# Substitutions in a nanobody designed against the phosphocarrier protein HPr

The target was the phosphocarrier protein HPr from Actinomycetes.

Target sequence: MTERRVKIMSRVGLHARPAALFVQTAAKAPMDVTVALDGRDPVNAKSILAVLGLDAHHGEEVTLAAAGDGAEELLTTLEGILSQEEHGRA

Starting nanobody, numbered sequentially along the chain: QVQLQESGGGSVQAGGSLKLSCAASGRTFGSIIIGWFRQAPGQDREFVATINTDGNTEYADSVKGRFTISRDNAKNTGYLQMNSLKPEDTAVYYCAALVFRDGNAEDATLYWGQGTQVTVSS

In silico complex, binder last:
Amino acid sequence: MTERRVKIMSRVGLHARPAALFVQTAAKAPMDVTVALDGRDPVNAKSILAVLGLDAHHGEEVTLAAAGDGAEELLTTLEGILSQEEHGRA
Amino acid sequence: QVQLQESGGGSVQAGGSLKLSCAASGRTFGSIIIGWFRQAPGQDREFVATINTDGNTEYADSVKGRFTISRDNAKNTGYLQMNSLKPEDTAVYYCAALVFRDGNAEDATLYWGQGTQVTVSS
């Protein structure tokens, strides 16, 4: 089990384009992957609706978890998506 | 614009069943993901279940085996069958719909219903 704590640097949080890219990337991976806000139950990172439902905002920290071959590379890629500082428009 | 109309909430005793409905109207373009969330007083809103356009489902661990999400694509309506209800299932249940414009996930819009109360008493 690999875990990665990631601070969300996207100005729109885990919403809109960053969320879509995050979920698309997770969905292509062969292993299960979850995302959780601190203190709350993990959700399937491959489910766009579940991920959007976290309502994770800029500056909040999430925990990513995955296991198996390729988990470290996947989590590094997902971290990169969440760590991009973009000035998103609503 | 998409509008969501929830129905089916109410009060039941523990062990009972309810079936929630969520009718989506307006311009959906056929690409719609339907889901359910719930919020108990003083708690954060919690994911419950979702079903995508091809029928794949996902459930929160707390409801697996007891709740079943389904949809009628011809009516753009989602359903949540809730069996073996427990007092801890008491919450306002919200329907959510994610609508994709022209199949572009980056232009998806998330719509919410107004919520329907489910109360489970001992």
């Amino acid at each position: 089990m690999t875990e990665r704590r990631v601070k969300i640097m996207s100005r729109v949080g885990l919403h809109a384009r960053p969320a879509a890219l995050f979920v698309q990337t997770a969905a292509k991976a062969p292993m299960d992957v979850t995302v959780a806000l601190d203190g709350r139950d993990p959700v399937n990172a491959k489910s766009i609706l579940a991920v959007l439902g976290l309502d994770a905002h800029h500056g909040e920290e999430v925990t990513l978890a995955a296991a198996g071959d390729g988990a470290e590379e996947l989590l590094t890629t997902l971290e990169g998506i969440l760590s991009q500082e973009e000035h998103g428009r609503a | 614009q998409v509008q969501l109309q929830e129905s089916g909430g109410g009060s039941v005793q523990a062990g009972g069943s309810l079936k929630l409905s969520c009718a989506a109207s307006g311009r959906t373009f056929g690409s719609i993901i339907i889901g359910w969330f719930r919020q108990a007083p003083g708690q954060d809103r919690e994911f419950v279940a979702t079903i995508n356009t091809d029928g794949n489902t996902e459930y929160a661990d707390s409801v697996k085996g007891r709740f079943t999400i389904s949809r009628d694509n011809a009516k753009n309506t989602g359903y949540l069958q809730m069996n073996s209800l427990k007092p801890e299932d008491t919450a306002v249940y919200y329907c959510a719909a994610l609508v994709f414009r022209d199949g572009n996930a980056e232009d998806a819009t998330l719509y919410w219903g107004q919520g329907t109360q489910v109360t489970v008493s001992s």

All structures and binding outcomes described here were computed, and none was checked by experiment.

## Variant 1: A105P

A105P, in CDR3, left predicted binding about the same as in the starting design. Like alanine, proline only grazed target A20 and Q24, so its rigid ring added no appreciable contact. Elsewhere, binder E58 stopped packing against target N44. The starting design remained the current lead.

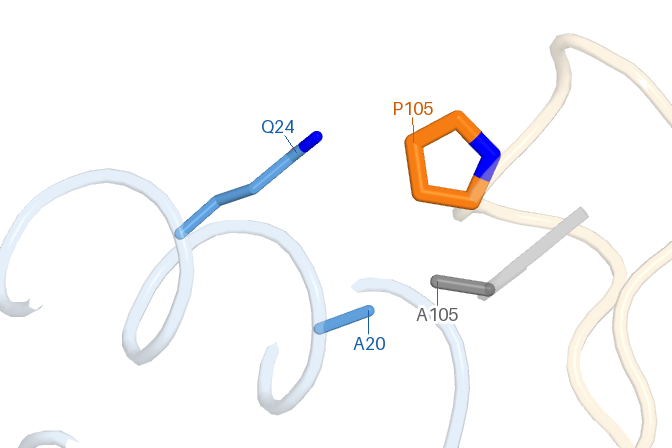
A105P beside target A20 and Q24, with the old side chain in gray, the new one in orange and target residues in blue. The close-ups each come from a single predicted structure, whose polar contacts are dashed; the text goes by what most predictions agree on, which may be fewer bonds.

## Variant 2: E58D

The CDR2 substitution E58D was predicted to boost binding. Glutamate had packed against and hydrogen-bonded to N44, in a target loop, whereas aspartate, with the same charge and one fewer methylene, only brushed it in this model. These contacts did not explain the gain. The variant became the current lead.

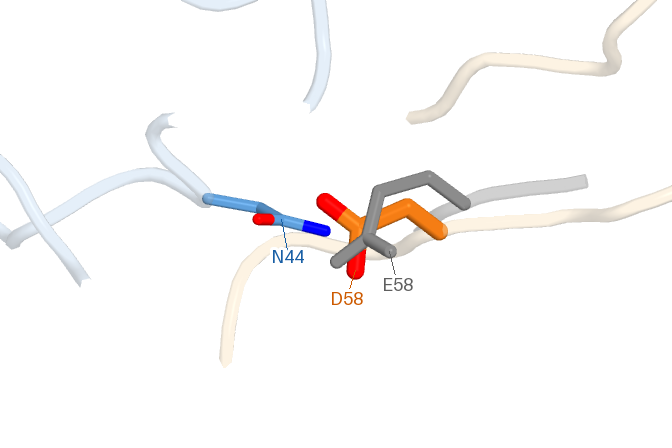
E58D next to target N44.

## Variant 3: I34Q + D58N

Predicted affinity fell sharply with I34Q in CDR1 and D58N in CDR2. Binder I34 and D58 had made only slight contact with target L49 and N44, respectively, and the variant could not be placed reliably on the target. Position 34 usually faces the nanobody core, where a polar glutamine may be unsettling, but its effect could not be separated from the loss of charge at 58. Neither substitution was kept.

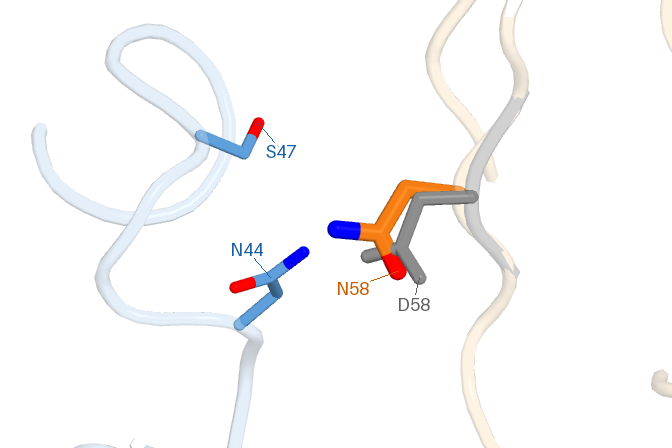
D58N near target N44 and S47, with the variant laid onto the earlier design's pose.

## Variant 4: L98V + E106F

With L98V + E106F, both in CDR3, the nanobody was predicted to bind more tightly. Leucine 98 had packed against target I48 and L52, and the shorter valine kept both while adding L49. Glutamate 106 had packed against target R17 and formed a salt bridge with it. Phenylalanine gave up that charge pair but lay along the helix, against R17, A20, L21 and Q24. Binder F47 also gained packing with target L49, binder L110 packed against target L52, and the backbone of binder A105 formed a hydrogen bond to target Q24.

An aromatic ring can cover both nonpolar residues and the aliphatic stems of arginine and glutamine, which may have outweighed the salt bridge, although neither substitution was tested alone. Both joined E58D in the current lead.

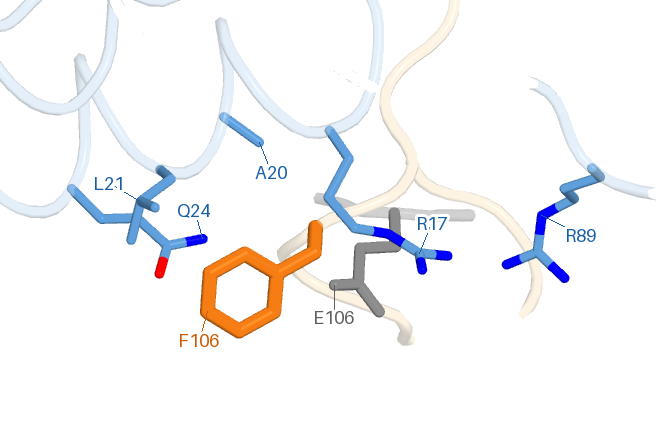
E106F with target R17, A20, L21, Q24 and R89.

## Variant 5: D58N + L110N

D58N in CDR2 combined with L110N in CDR3 was expected to hurt binding severely. In the current lead, binder D58 now packed against and hydrogen-bonded to target N44, while binder L110 rested on target L52. The variant had no credible binding mode. Asparagine is a weaker hydrogen-bond acceptor than aspartate and a poor partner for a leucine, so either change could have been responsible. Both were discarded.

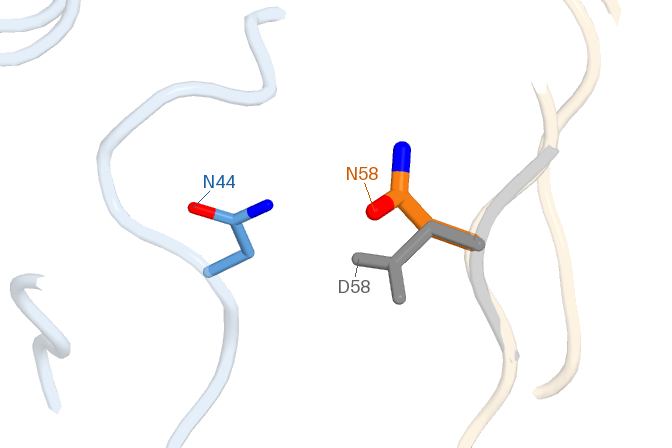
D58N beside target N44, with the variant superimposed on the earlier design's pose.

## Variant 6: A96T

The predicted effect of A96T, at the base of CDR3, was neutral. Alanine and threonine alike made only marginal contact with target L49, so the added hydroxyl and methyl groups found little to do. The backbone hydrogen bond from binder A105 to target Q24 disappeared without an evident penalty. The current lead was unchanged.

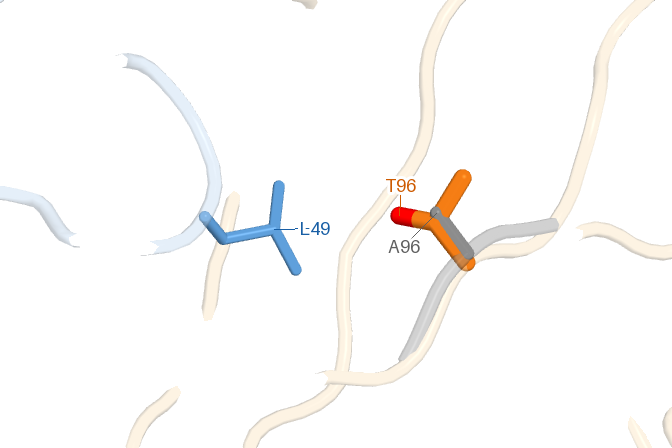
A96T near target L49.

## Variant 7: A105H

A105H in CDR3 was predicted to make little difference to binding. Histidine preserved the hydrogen bond to target Q24, which came from the backbone and required no particular side chain. Its polar ring gained no packing, and neighboring binder F106 lost its packing against target A20 and L21. Alanine was retained.

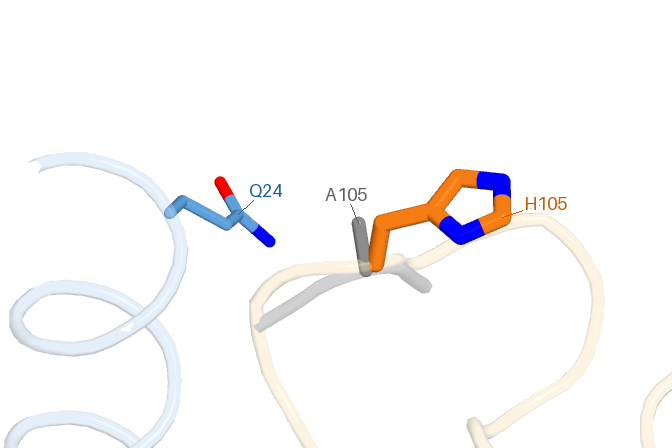
A105H alongside target Q24.

## Variant 8: G35D

G35D, at the end of CDR1, was predicted to diminish binding greatly. The glycine had lain just within reach of target L49, and with aspartate no dependable complex emerged. A carboxylate here would probably be crowded against that leucine and stripped of water without a compensating charge. The substitution was rejected.

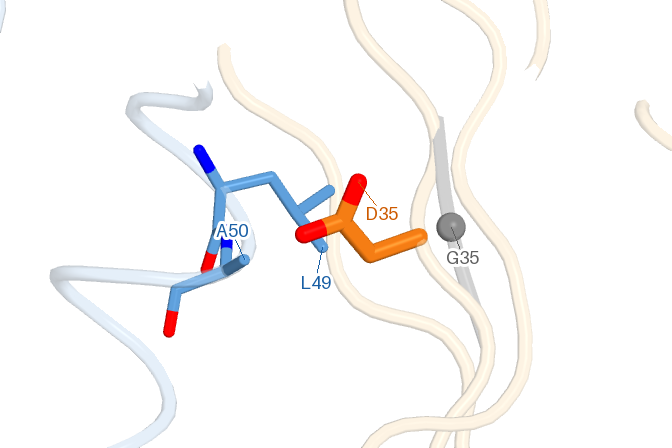
G35D near target L49 and A50, with the variant placed on the earlier design's pose.

## Variant 9: L110W

The CDR3 variant L110W was predicted to bind far more weakly. Leucine had packed against L52 on a target helix, but the tryptophan variant settled into no convincing orientation. Both side chains are hydrophobic, so the large, rigid indole more likely failed through its size or shape. Leucine stayed in the current lead.

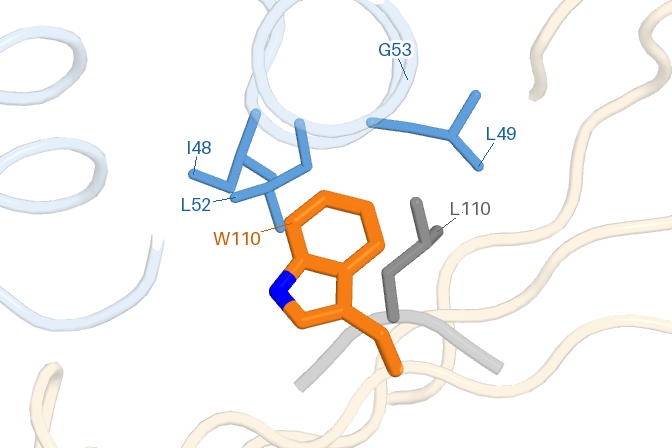
L110W with target I48, L49, L52 and G53, the variant overlaid on the earlier design's pose.

## Variant 10: G35R

Predicted affinity dropped steeply when binder G35 was replaced in G35R. The slight contact of glycine with target L49 gave way to a complex that could not be modelled with confidence. Since positive and negative side chains had now fared alike, lack of room or burial of charge seemed a better explanation than the sign of the charge. Arginine was not adopted.

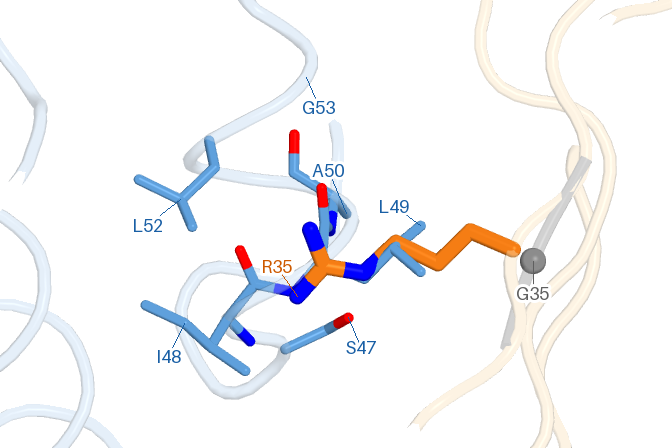
G35R among target S47, I48, L49, A50, L52 and G53, with the variant laid onto the earlier design's pose.

## Variant 11: G35I

G35I also had a strongly negative predicted effect. Isoleucine would ordinarily suit a neighbor such as target L49, which the glycine had only skimmed, yet the variant lacked a reliable placement. Charge alone therefore could not account for the results at binder position 35. The absence of a side chain probably left the space that L49 needed, and glycine was kept.

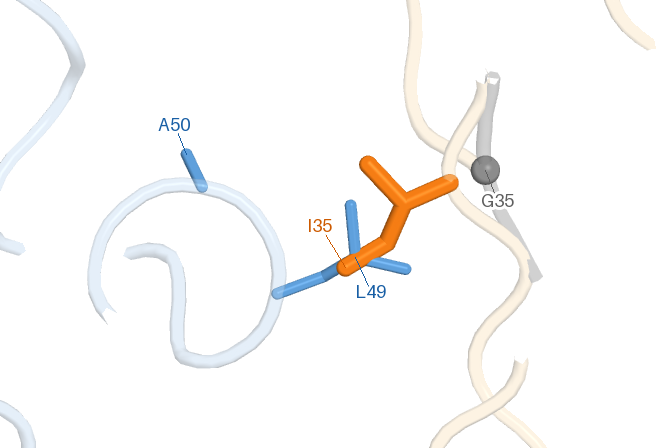
G35I beside target L49 and A50, with the variant set on the earlier design's pose.

## Variant 12: T50L

T50L in CDR2 was expected to hurt binding badly. Threonine had lightly touched target S47 and L49, and with leucine there was no trustworthy arrangement of the two proteins. The longer side chain may have crowded L49 or removed a useful polar group near S47, although the old contacts were too slight to say which. The current lead stood.

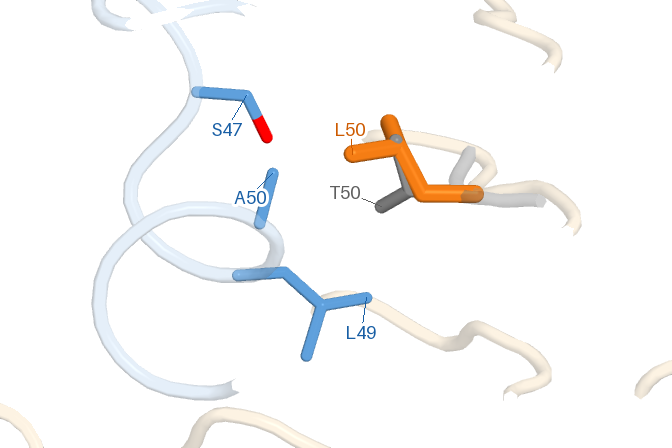
T50L near target S47, L49 and A50.

## Variant 13: G35K + F100N

Pairing G35K in CDR1 with F100N in CDR3 caused a large fall in predicted affinity. Binder G35 and F100 had been only loosely in touch with target L49 and I48, respectively, and the variant yielded no well-defined complex. Lysine fitted the pattern of side chains being poorly tolerated at 35, so the cost of losing the aromatic ring at 100 remained unknown. Neither change was carried forward.

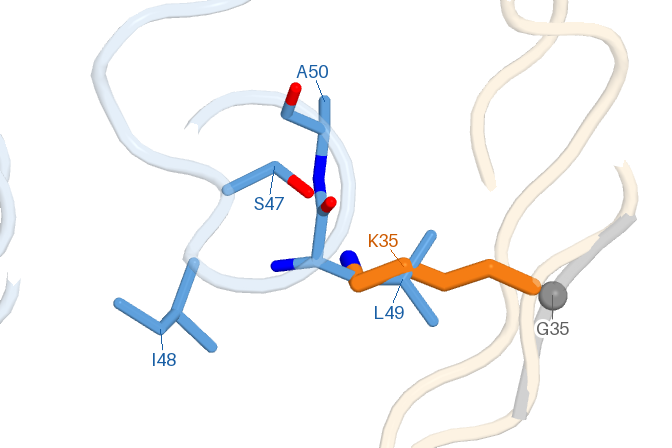
G35K with target S47, I48, L49 and A50, the variant superimposed on the earlier design's pose.

## Variant 14: A108R + L110V

The CDR3 pair A108R + L110V was predicted to diminish binding substantially. Binder A108 had grazed target A16, I48 and L52, and binder L110 had packed against L52. The variant's position on the target was unresolved. Arginine brought bulk and charge to a nonpolar patch, while valine may have been too short to reach L52, and the two effects could not be distinguished. The pair was dropped.

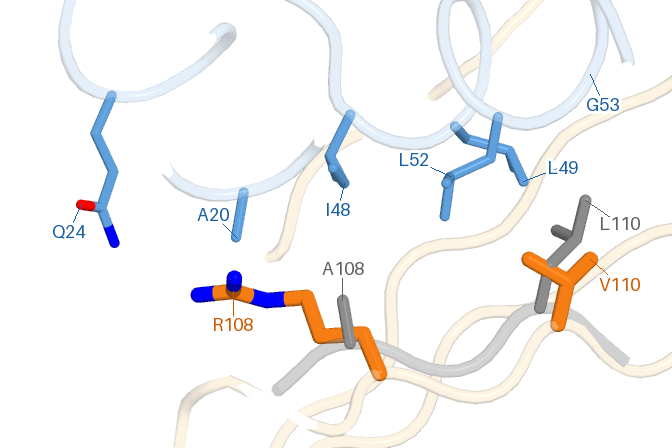
A108R and L110V with target A20, Q24, I48, L49, L52 and G53.

## Variant 15: T50R

A nanobody carrying T50R in CDR2 was predicted to bind much more weakly. Threonine had sat at the margin of target S47 and L49, whereas arginine left no plausible docked structure. Leucine and arginine differ in polarity but are both larger than threonine, which suggested that space at this position was limited. Threonine was retained.

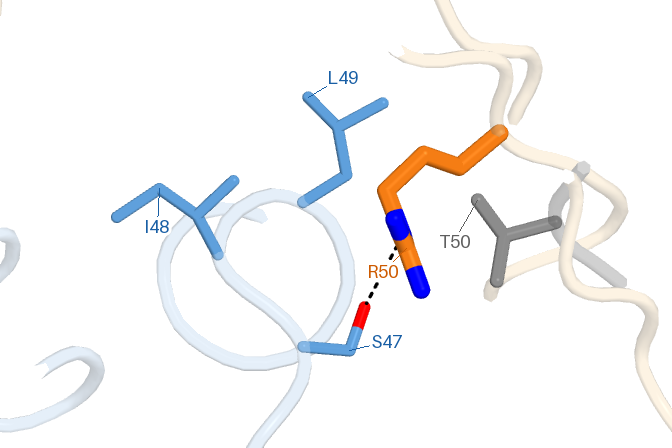
T50R near target S47, I48 and L49.

## Variant 16: A105L

Predicted affinity rose with A105L in CDR3. Alanine had contributed a backbone hydrogen bond to target Q24. Leucine no longer made that bond but packed against both Q24 and I48, spanning two helical segments of the target. Its flexible nonpolar side chain apparently reached surface that neither the compact proline nor the polar histidine had covered. A105L joined E58D, L98V and E106F in the current lead.

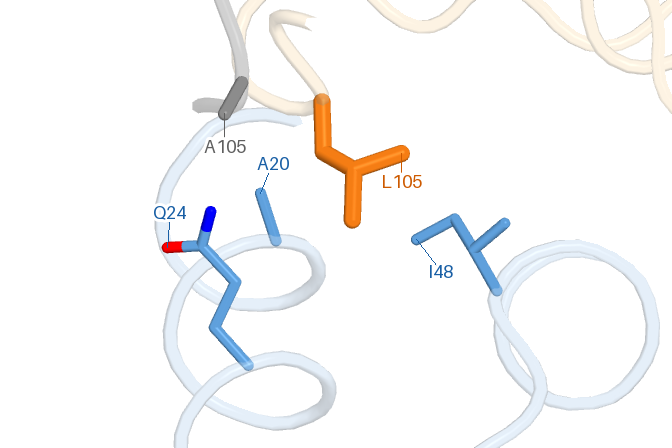
A105L with target A20, Q24 and I48.

## Variant 17: G35S + F106P

For G35S in CDR1 together with F106P in CDR3, the predicted effect was strongly negative. Binder G35 had just reached target L49, while binder F106 had covered target R17, A20, L21 and Q24. No reliable complex was obtained. Proline removed the broad aromatic surface and constrained the loop, and even serine may have crowded position 35, so neither could be singled out. Both were rejected.

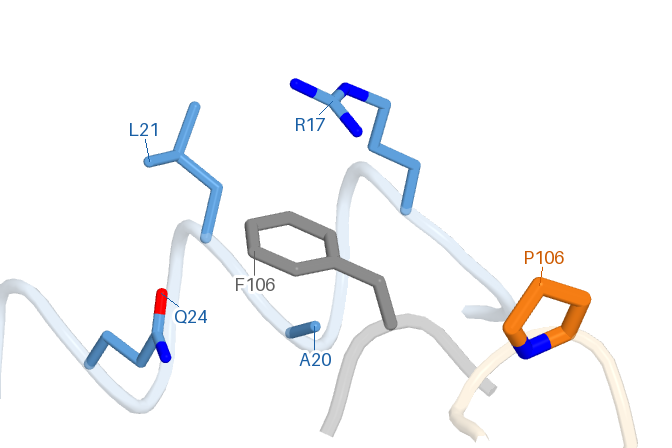
F106P against target R17, A20, L21 and Q24, with the variant overlaid on the earlier design's pose.

## Variant 18: D58T + V98I

D58T in CDR2 plus V98I in CDR3 was expected to hurt binding considerably. Binder D58 had hydrogen-bonded to and packed against target N44, and binder V98 had nestled against target I48 and L49. The variant's orientation was uncertain. Threonine removed the carboxylate, and isoleucine may have fitted poorly, although the equally large leucine had been accommodated earlier. The cause was not isolated, and the current lead was kept.

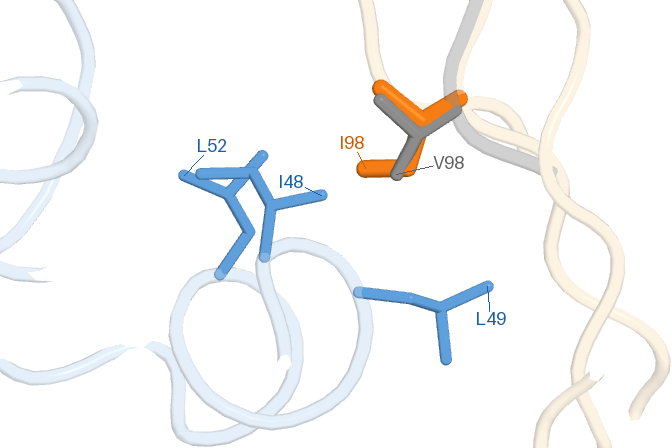
V98I beside target I48, L49 and L52, with the variant placed on the earlier design's pose.

## Variant 19: I34W + T50S

With I34W in CDR1 and T50S in CDR2, predicted affinity fell. Tryptophan, like isoleucine, only brushed target L49, and serine kept threonine's light contact with target S47 and L49. The contacts thus offered no explanation, though a bulky indole may have strained the nanobody core. Neither substitution was adopted.

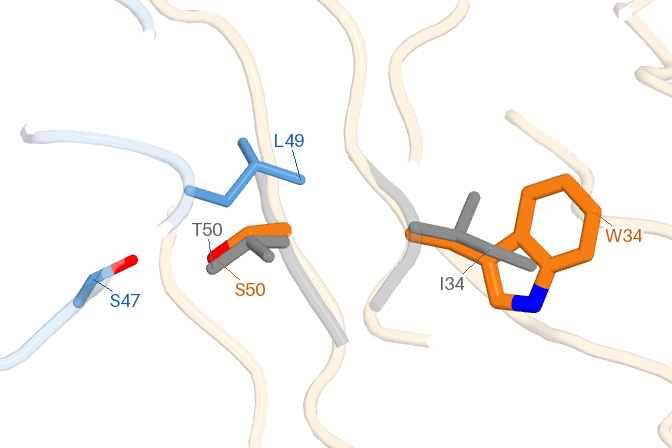
I34W and T50S near target S47 and L49.

## The final design

The best design overall carried E58D + L98V + A105L + E106F. It was predicted to bind far more tightly than the starting nanobody, although confidence in its modelled interface was only moderate.

Final sequence: QVQLQESGGGSVQAGGSLKLSCAASGRTFGSIIIGWFRQAPGQDREFVATINTDGNTDYADSVKGRFTISRDNAKNTGYLQMNSLKPEDTAVYYCAAVVFRDGNLFDATLYWGQGTQVTVSS

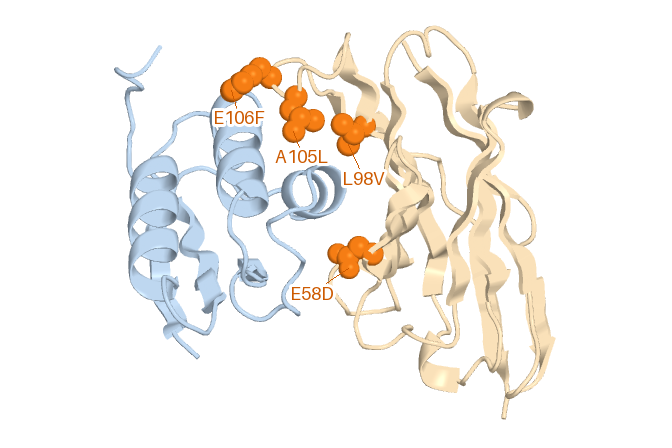
The final complex, with the target in pale blue, the binder in pale orange and the side chains that differ from the start as orange spheres.

## What the predictions favored against HPr

The predictions favored a close-fitting nonpolar surface around the target helix bearing I48, L49, A50, L52 and G53. Binder I33, F37, F47 and V98 surrounded L49, while binder L110 covered L52 and W112 lay against G53. The preferred CDR3 also had a flexible aliphatic side chain at 105, reaching target Q24 and I48, and an aromatic one at 106, spanning target R17, A20, L21 and Q24. The latter was introduced only alongside valine at 98.

Polar contacts lay along the target loops. A short acidic residue at binder position 58 suited target N44, and binder D44 formed a salt bridge with target R40. Binder E46 remained close to the like-charged target D41, an untested possible liability.

The predictions argued against any side chain at binder position 35, larger residues in place of T50, and tryptophan in place of L110. Other replacements at 110, and changes to I34 or D58, also fared poorly, but only in combinations. Light contact did not necessarily mean spare room: near target L49, the models favored keeping binder positions 35 and 50 small.